# Minibinder substitutions against RimP

The target was ribosome maturation factor RimP from Cytophaga, possibly a single domain of it.

Target sequence: MSKQELEIKTYVSDLLQERAELFLVDIAFSGTHSRRKILVILDKDSGILIDECGEFSRALGNLIEENNLFGDNAYVLEVSSPGMDRPLLVSRQYKRRIGNTLSFLLNDGTQFDAVLESVSEEGVVVMPAPQKVKKSNKKEAVVDVAIEPRKLRFEEIKKCNLIVSFK

Starting binder: SERERRKQELLREQEEKLRKAKSSGEFEEAFAEFGRRAAEELGDPEEDYEDAERRLRRLYRRVYRERLLFRWPQQ

Predicted complex (target, then binder):
Amino acid sequence: MSKQELEIKTYVSDLLQERAELFLVDIAFSGTHSRRKILVILDKDSGILIDECGEFSRALGNLIEENNLFGDNAYVLEVSSPGMDRPLLVSRQYKRRIGNTLSFLLNDGTQFDAVLESVSEEGVVVMPAPQKVKKSNKKEAVVDVAIEPRKLRFEEIKKCNLIVSFK
Amino acid sequence: SERERRKQELLREQEEKLRKAKSSGEFEEAFAEFGRRAAEELGDPEEDYEDAERRLRRLYRRVYRERLLFRWPQQ
């Protein structure tokens, strides 16, 4: 990790201390030495406001300029929310998703969808999503089978995405 | 056709909600609401859902870049 990257992470941490309801989801660095690109992804338990992203962007940009972090080199700083397409990367993102259906890929390769029931510091409790009902001849004792909660530790989760259903 | 007219009206309504959203949560809800309403109001064949989803995702990505991604310096 470069010194510039470490300093940017320090600035972000300092700014978040003053903005307790915001939290960091990710920081990504790319680009060349003469044109670096920094992407900061933020969120909030109630859903981050557009104005909060803008204010944070200005505050971080001011720190970069005040400290002359890039000297004469160009840079691009972007600050945004996670959006719908990015996977959940930090445990705090799960709190807002209680009641939502999530897609899980576990480290052992298991894939399934489940409704998020609760969140703790170690992981989550989910309720496996009902499988689509086949309009086959058999009715459903199967549909009425009790679905048991499942506990997952965050360390078991390789990837988790919000499912926005169109059906 | 009547169904196509209803589909276009629904897309316009959801586009307006996306343009008025002030938080990531409102943005997500406007997107999800379209799917629920399309299923209830149109009864669309699978291809119509795929077309509507693709169009709404393009709109979502455009509005996201315009309103939810902040670039510095901006002046």
């Amino acid at each position: 990790m470069s010194k510039q990257e470490l300093e940017i992470k320090t600035y972000v941490s300092d700014l978040l201390q003053e903005r307790a309801e915001l939290f960091l989801v990710d920081i990504a660095f790319s680009g060349t030495h003469s044109r670096r690109k920094i992407l900061v992804i933020l969120d909030k338990d109630s859903g981050i406001l557009i104005d909060e992203c803008g204010e944070f962007s200005r505050a971080l940009g001011n720190l970069i300029e005040e400290n002359n972090l890039f000297g004469d080199n160009a840079y691009v700083l972007e600050v945004s929310s996670p959006g719908m397409d990015r996977p959940l990367l930090v445990s705090r993102q799960y709190k807002r998703r209680i009641g939502n259906t999530l897609s899980f890929l576990l480290n052992d390769g298991t894939q399934f969808d489940a409704v998020l029931e609760s969140v703790s510091e170690e992981g989550v409790v989910v309720m496996p999503a009902p499988q689509k009902v086949k309009k086959s001849n058999k009715k459903e004792a199967v549909v009425d089978v009790a679905i048991e909660p499942r506990k997952l530790r965050f360390e078991e989760i390789k990837k988790c995405n919000l499912i926005v259903s169109f059906k | 056709s009547e169904r196509e007219r209803r589909k276009q009206e629904l897309l316009r309504e959801q586009e307006e909600k996306l343009r008025k959203a002030k938080s990531s949560g409102e943005f997500e809800e406007a997107f999800a609401e379209f799917g629920r309403r399309a299923a209830e109001e149109l009864g669309d064949p699978e291809e119509d859902y795929e077309d509507a989803e693709r169009r709404l995702r393009r709109l979502y990505r455009r509005v996201y870049r315009e309103r939810l991604l902040f670039r510095w310096p901006q002046q």

All structures and effects on binding were computed with a model, and none was measured.

## The Ile50 patch and the Met84 loop

The first step gave the binder asparagine in place of Gly35, glutamate in place of Tyr64 and histidine in place of Leu68. Gly35 had grazed the target's Phe166, Tyr64 had hydrogen-bonded to its Ser80, Ser81 and Arg86, and Leu68 had rested on its Ile50. The variant was predicted to bind worse, and no reliable complex emerged. Losing the tyrosine's hydrogen bonds was one plausible cause.

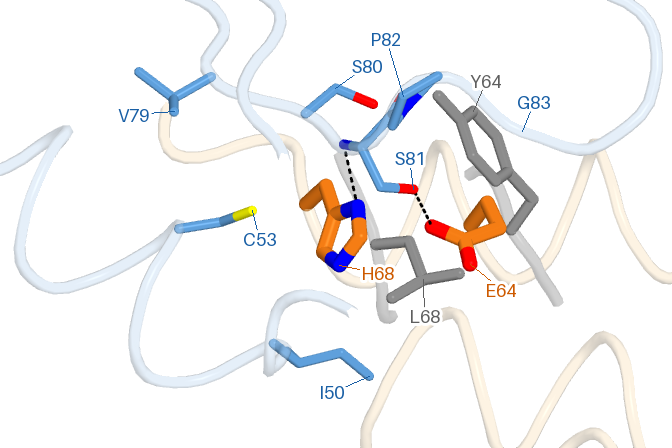
Binder substitutions at Leu68 and Tyr64 (old side chains gray, new orange), with target residues including Ile50, Ser80 and Ser81 in blue. Here and below, any dashes link polar atoms that lie close in one sampled model; the description keeps to bonds found in a majority of the models.

Next came threonine in place of Ala21, isoleucine in place of Lys22 and leucine in place of Glu53. Ala21 had brushed the target's Ile50, Lys22 had made a backbone hydrogen bond with it, and Glu53 had lain against the target's Phe166. The calculation strongly disfavored the set. With no dependable pose, the cause was unclear.

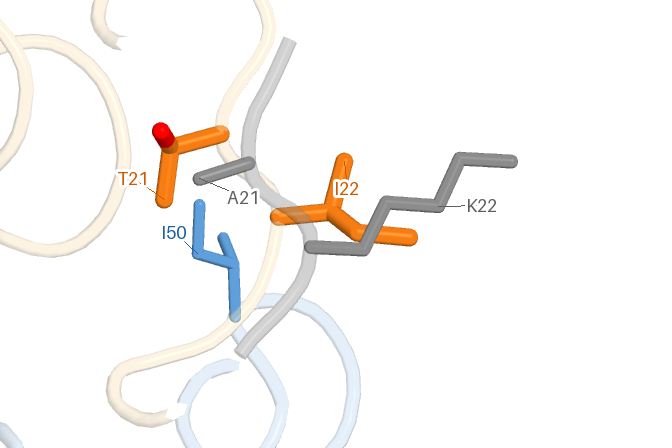
Isoleucine in place of Lys22 and threonine in place of Ala21, beside the target's Ile50.

The third step put glutamine in place of Gly25, tyrosine in place of Phe31 and histidine in place of Tyr60. Gly25 had hardly reached the target's Gly47 and Arg96. Phe31 had packed against its Met84, Val164 and Phe166, and Tyr60 had both packed on Met84 and hydrogen-bonded to its backbone. This combination was expected to help and became the running best. Gln25 gained a hydrogen bond to Arg96, Tyr31 kept the packing, and His60 lost the backbone bond. This step alone could not apportion the credit.

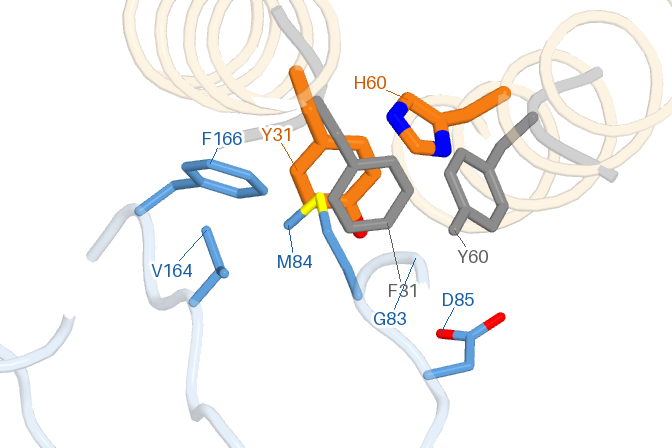
Tyrosine in place of Phe31 and histidine in place of Tyr60, near the target's Met84, Val164 and Phe166.

## Arg96, Arg97 and the exposed strand

Arginine in place of Glu28 changed a helix residue that had touched the target's Met84 and formed salt bridges with its Arg96 and Arg97. By the model, this binder was far less likely to bind, and it had no credible pose. Attraction to the two arginines had probably become repulsion.

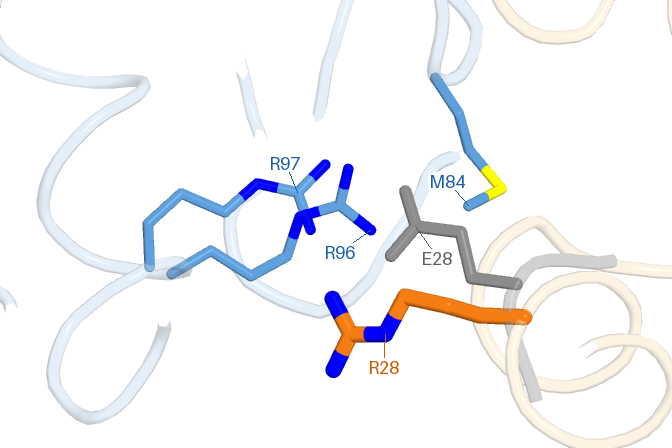
Arginine in place of Glu28, overlaid on the earlier pose with the target's Met84, Arg96 and Arg97.

The following step combined glutamate in place of Gln25, lysine in place of Glu28 and methionine in place of Gly35. The first two had bonded to the target's arginines, while Gly35 had sat at the edge of its Phe166. These were predicted to be very harmful, leaving no trustworthy complex. A positive charge at position 28 was again the suspect, though it was not isolated here.

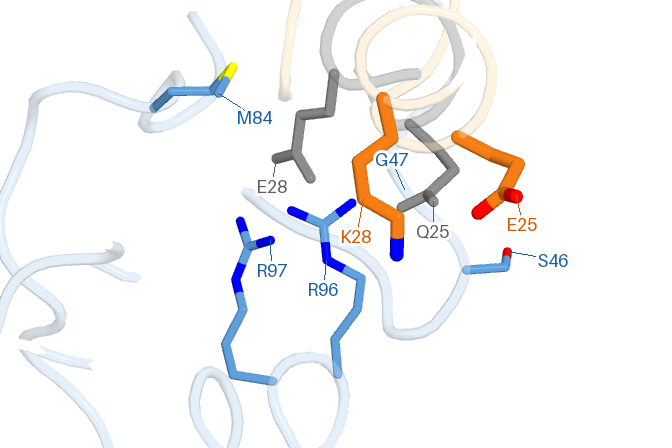
Lysine in place of Glu28 and glutamate in place of Gln25, overlaid on the earlier pose near the target's Arg96 and Arg97.

Glycine in place of Ala21, lysine in place of Gln25 and glutamate in place of Phe70 followed. Ala21 had skimmed the target's Ile50 and Gln25 had bonded to its Arg96. Phe70, on the binder's strand, had covered the target's Ile50, Cys53 and Gly54 and paired with the backbone of its Val79. Predicted binding was much worse, with no settled pose. An acid on a nonpolar patch and a lysine beside an arginine were both possible causes.

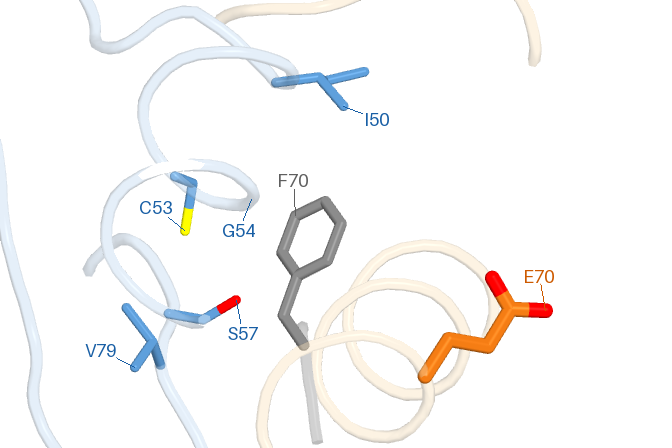
Glutamate in place of Phe70, overlaid on the earlier pose with the target's Ile50, Cys53, Gly54 and Val79.

## From Leu49 to Asp85 and Phe166

The seventh step was tryptophan in place of Leu68, which had packed on the target's Ile50 and made a backbone hydrogen bond to its Ser80. The calculation favored it, and it joined the running best. Trp68 kept both contacts and also reached the target's Leu49 and Ser81. The broad ring probably covered surface that leucine had left open.

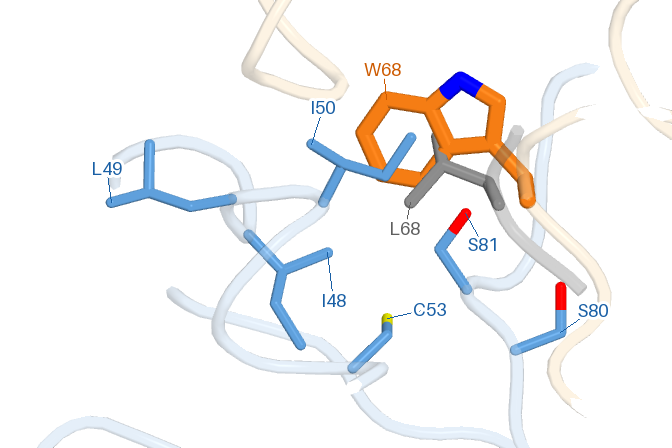
Tryptophan in place of Leu68, among the target's Leu49, Ile50, Cys53, Ser80 and Ser81.

Isoleucine in place of Arg61 altered a helix position that had formed a salt bridge with the target's Asp85. It was expected to hurt badly, and the model could not place the binder with confidence. A nonpolar side chain likely left the aspartate short of a partner.

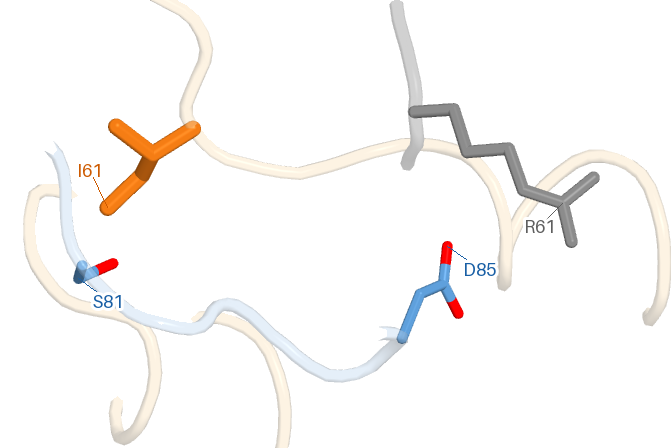
Isoleucine in place of Arg61, overlaid on the earlier pose with the target's Ser81 and Asp85.

Phenylalanine in place of Tyr31 and tyrosine in place of His60 restored two starting residues. Both outgoing side chains had touched the target's Met84, and Tyr31 also its Val164. The pair was predicted to be helpful and was carried forward. Phe31 reached the target's Phe166, and Tyr60 regained its bond to the Met84 backbone. Either could have contributed, and the result pointed to Gln25 as the source of the third step's gain.

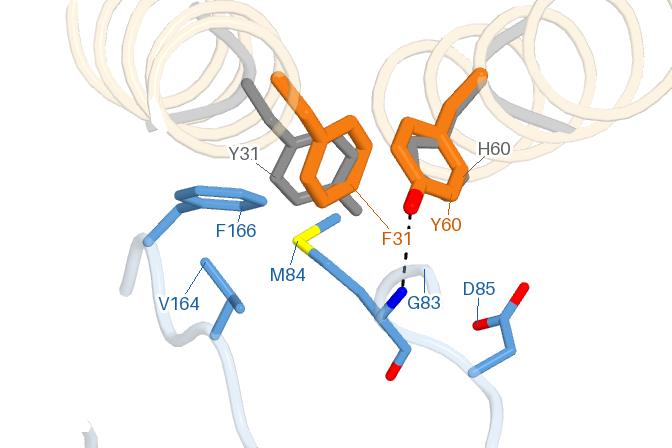
Phenylalanine in place of Tyr31 and tyrosine in place of His60, near the target's Met84, Val164 and Phe166.

Then came phenylalanine in place of Tyr49, which had lain against the target's Phe166 and Lys167, and glutamine in place of Arg61, the partner of its Asp85. Together they were predicted to be harmless but no improvement, so the running best stood. Phe49 kept the packing and Gln61 hydrogen-bonded to Asp85. Set against the isoleucine result, this suggested that position 61 needed a polar partner for the aspartate, though not necessarily a charged one.

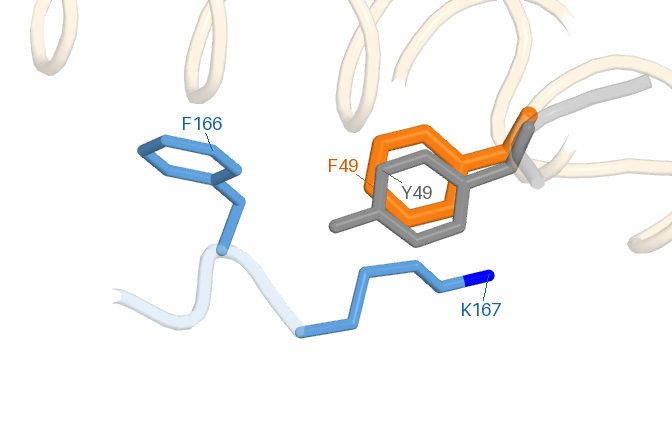
Phenylalanine in place of Tyr49, beside the target's Phe166 and Lys167.

Leucine in place of Tyr60 replaced the ring that had packed on the target's Met84 and bonded to its backbone. The model rated this variant less likely to bind. Leu60 kept the packing but, like histidine earlier, lacked the hydrogen bond, so tyrosine's hydroxyl probably mattered.

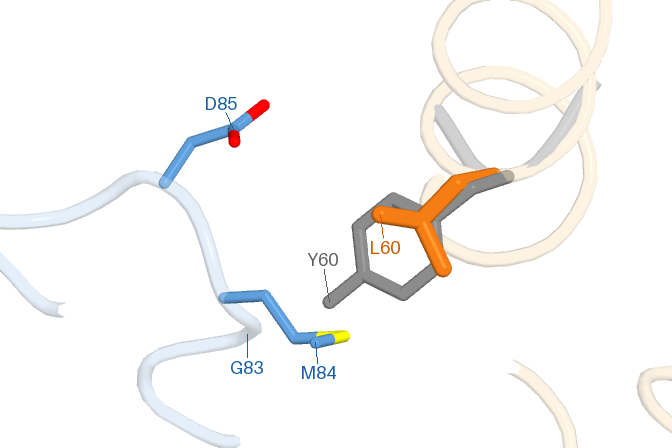
Leucine in place of Tyr60, beside the target's Gly83, Met84 and Asp85.

## The strand pairing and its neighbors

The twelfth step introduced tyrosine in place of Trp68 and lysine in place of Leu69. Trp68 had covered the target's Leu49, Ile50, Cys53 and Ser81, while Leu69 had only lightly met the strand around its Glu78. The calculation disfavored the pair. Tyr68 kept the packing and added a bond to the target's Ile48 backbone, and Lys69 rested on Glu78. However, the binder's Tyr64 lost its bonds to the target's Ser80 and Arg86, which may have outweighed those gains.

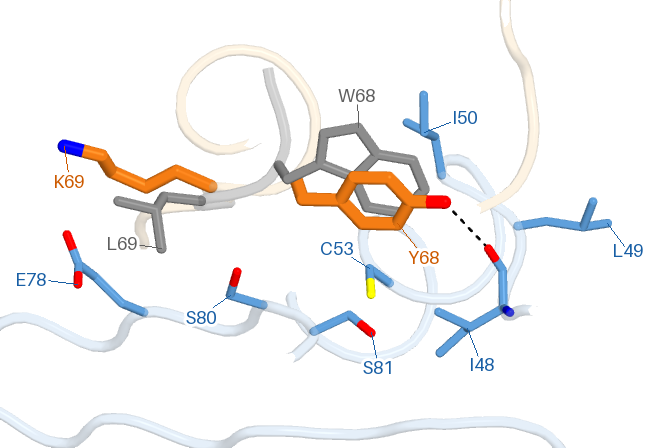
Tyrosine in place of Trp68 and lysine in place of Leu69, with target residues including Ile48, Ile50 and Glu78.

Tyrosine in place of Trp68 was also tried with leucine in place of Ser23 and aspartate in place of Trp72. Ser23, like Trp68, had touched the target's Leu49. Trp72 had lain across its Arg58, Gly61 and Leu77, pairing with the Leu77 backbone. The variant was predicted to bind far worse, and its pose was uncertain. Removing the large ring at position 72 was a plausible but unisolated cause.

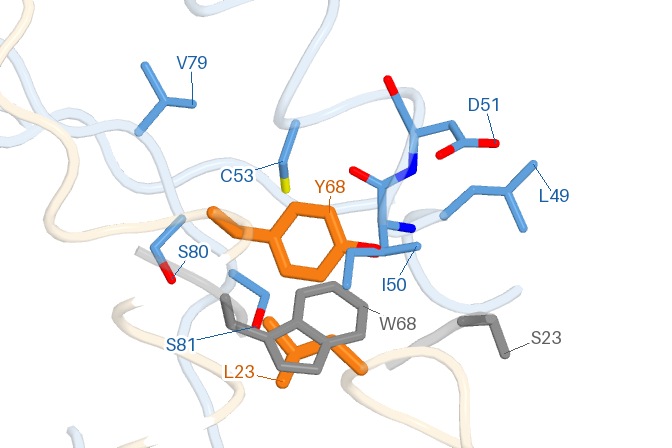
Tyrosine in place of Trp68 and leucine in place of Ser23, overlaid on the earlier pose near the target's Leu49, Ile50 and Ser81.

Another step paired tryptophan in place of Gly35, at the fringe of the target's Phe166, with glutamate in place of Phe70, which had covered its Ile50, Cys53 and Gly54. This was expected to hurt considerably. Trp35 packed on the target's Ser165 and Phe166, but Glu70 lost both the packing and the backbone pairing, only grazing the target's Glu78. The binder's Trp72 also slipped off the target's Leu77, suggesting that the strand had been dislodged.

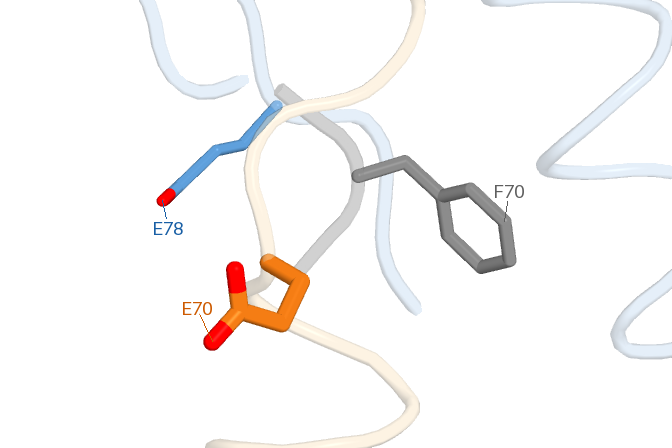
Glutamate in place of Phe70 near the target's Glu78, with the old binder overlaid on the new pose.

## The Met84 and Arg96 surface

Aspartate in place of Glu28, isoleucine in place of Phe31 and tryptophan in place of Arg71 came together. Glu28 had engaged the target's Met84, Arg96 and Arg97, Phe31 its Met84, Val164 and Phe166, and Arg71 had formed a salt bridge with its Glu78. The set was predicted to be harmful. Asp28 kept its salt bridges but lost Met84, and Ile31 lost Val164. Trp71 traded the salt bridge for packing on the target's Val76 and Glu78. Any of these losses could have been responsible.

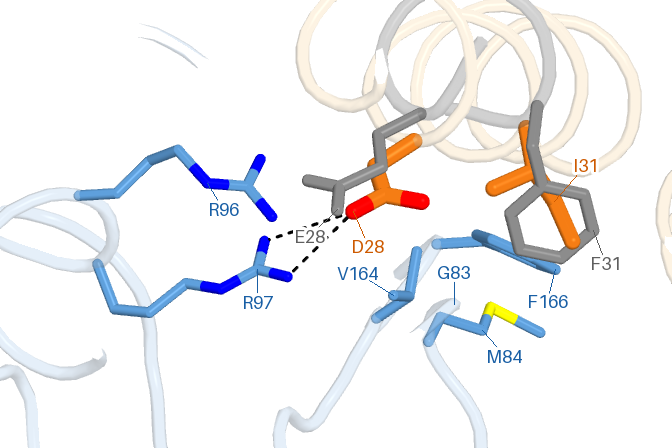
Aspartate in place of Glu28 and isoleucine in place of Phe31, with the target's Met84, Arg96, Arg97, Val164 and Phe166.

Glycine in place of Gln25 returned the residue that had hydrogen-bonded to the target's Arg96 to its starting identity. By the model, binding became less likely. Gly25 made only faint contact with the target's Gly47 and Arg96. This single substitution isolated the glutamine's benefit, which probably came from that hydrogen bond.

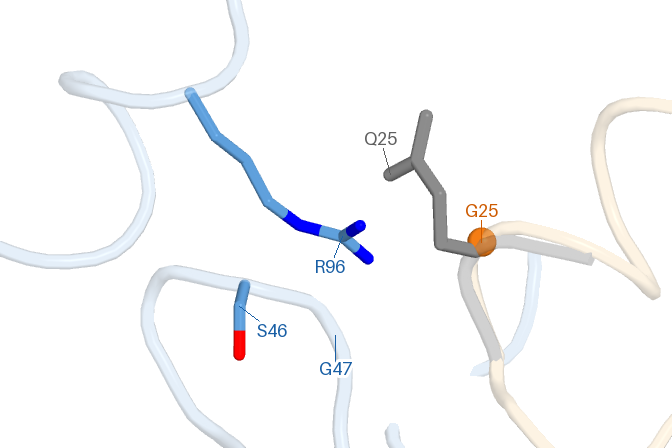
Glycine in place of Gln25, near the target's Ser46, Gly47 and Arg96.

## The interface as a whole

The best design came from the ninth step and differed from the start only by glutamine in place of Gly25 and tryptophan in place of Leu68. It was predicted to bind far better than the start, with a confidently modelled interface.

Final binder: SERERRKQELLREQEEKLRKAKSSQEFEEAFAEFGRRAAEELGDPEEDYEDAERRLRRLYRRVYRERWLFRWPQQ

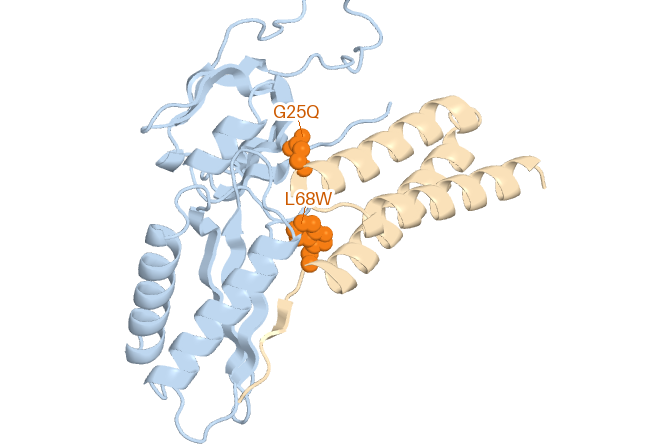
The whole final complex, with the target pale blue, the binder pale orange and side chains that differ from the start as orange spheres.

The predictions favored a large aromatic at binder position 68, preferably tryptophan, over the target's Leu49 and Ile50. Facing the target's Arg96 and Arg97, they favored glutamine at 25 and glutamate at 28. Its Met84 was best served by tyrosine at 60, which supplied both packing and a hydrogen bond, and its Asp85 by arginine or glutamine at 61.

On evidence from combined substitutions only, they also favored keeping the binder's Phe31 against the target's Met84, Val164 and Phe166, Tyr64 bonded around its Ser80, and Phe70, Arg71 and Trp72 along its strand. They argued against a positive charge at binder position 28, a nonpolar residue at 61 and, less directly, acids in place of the rings at 64, 70 and 72.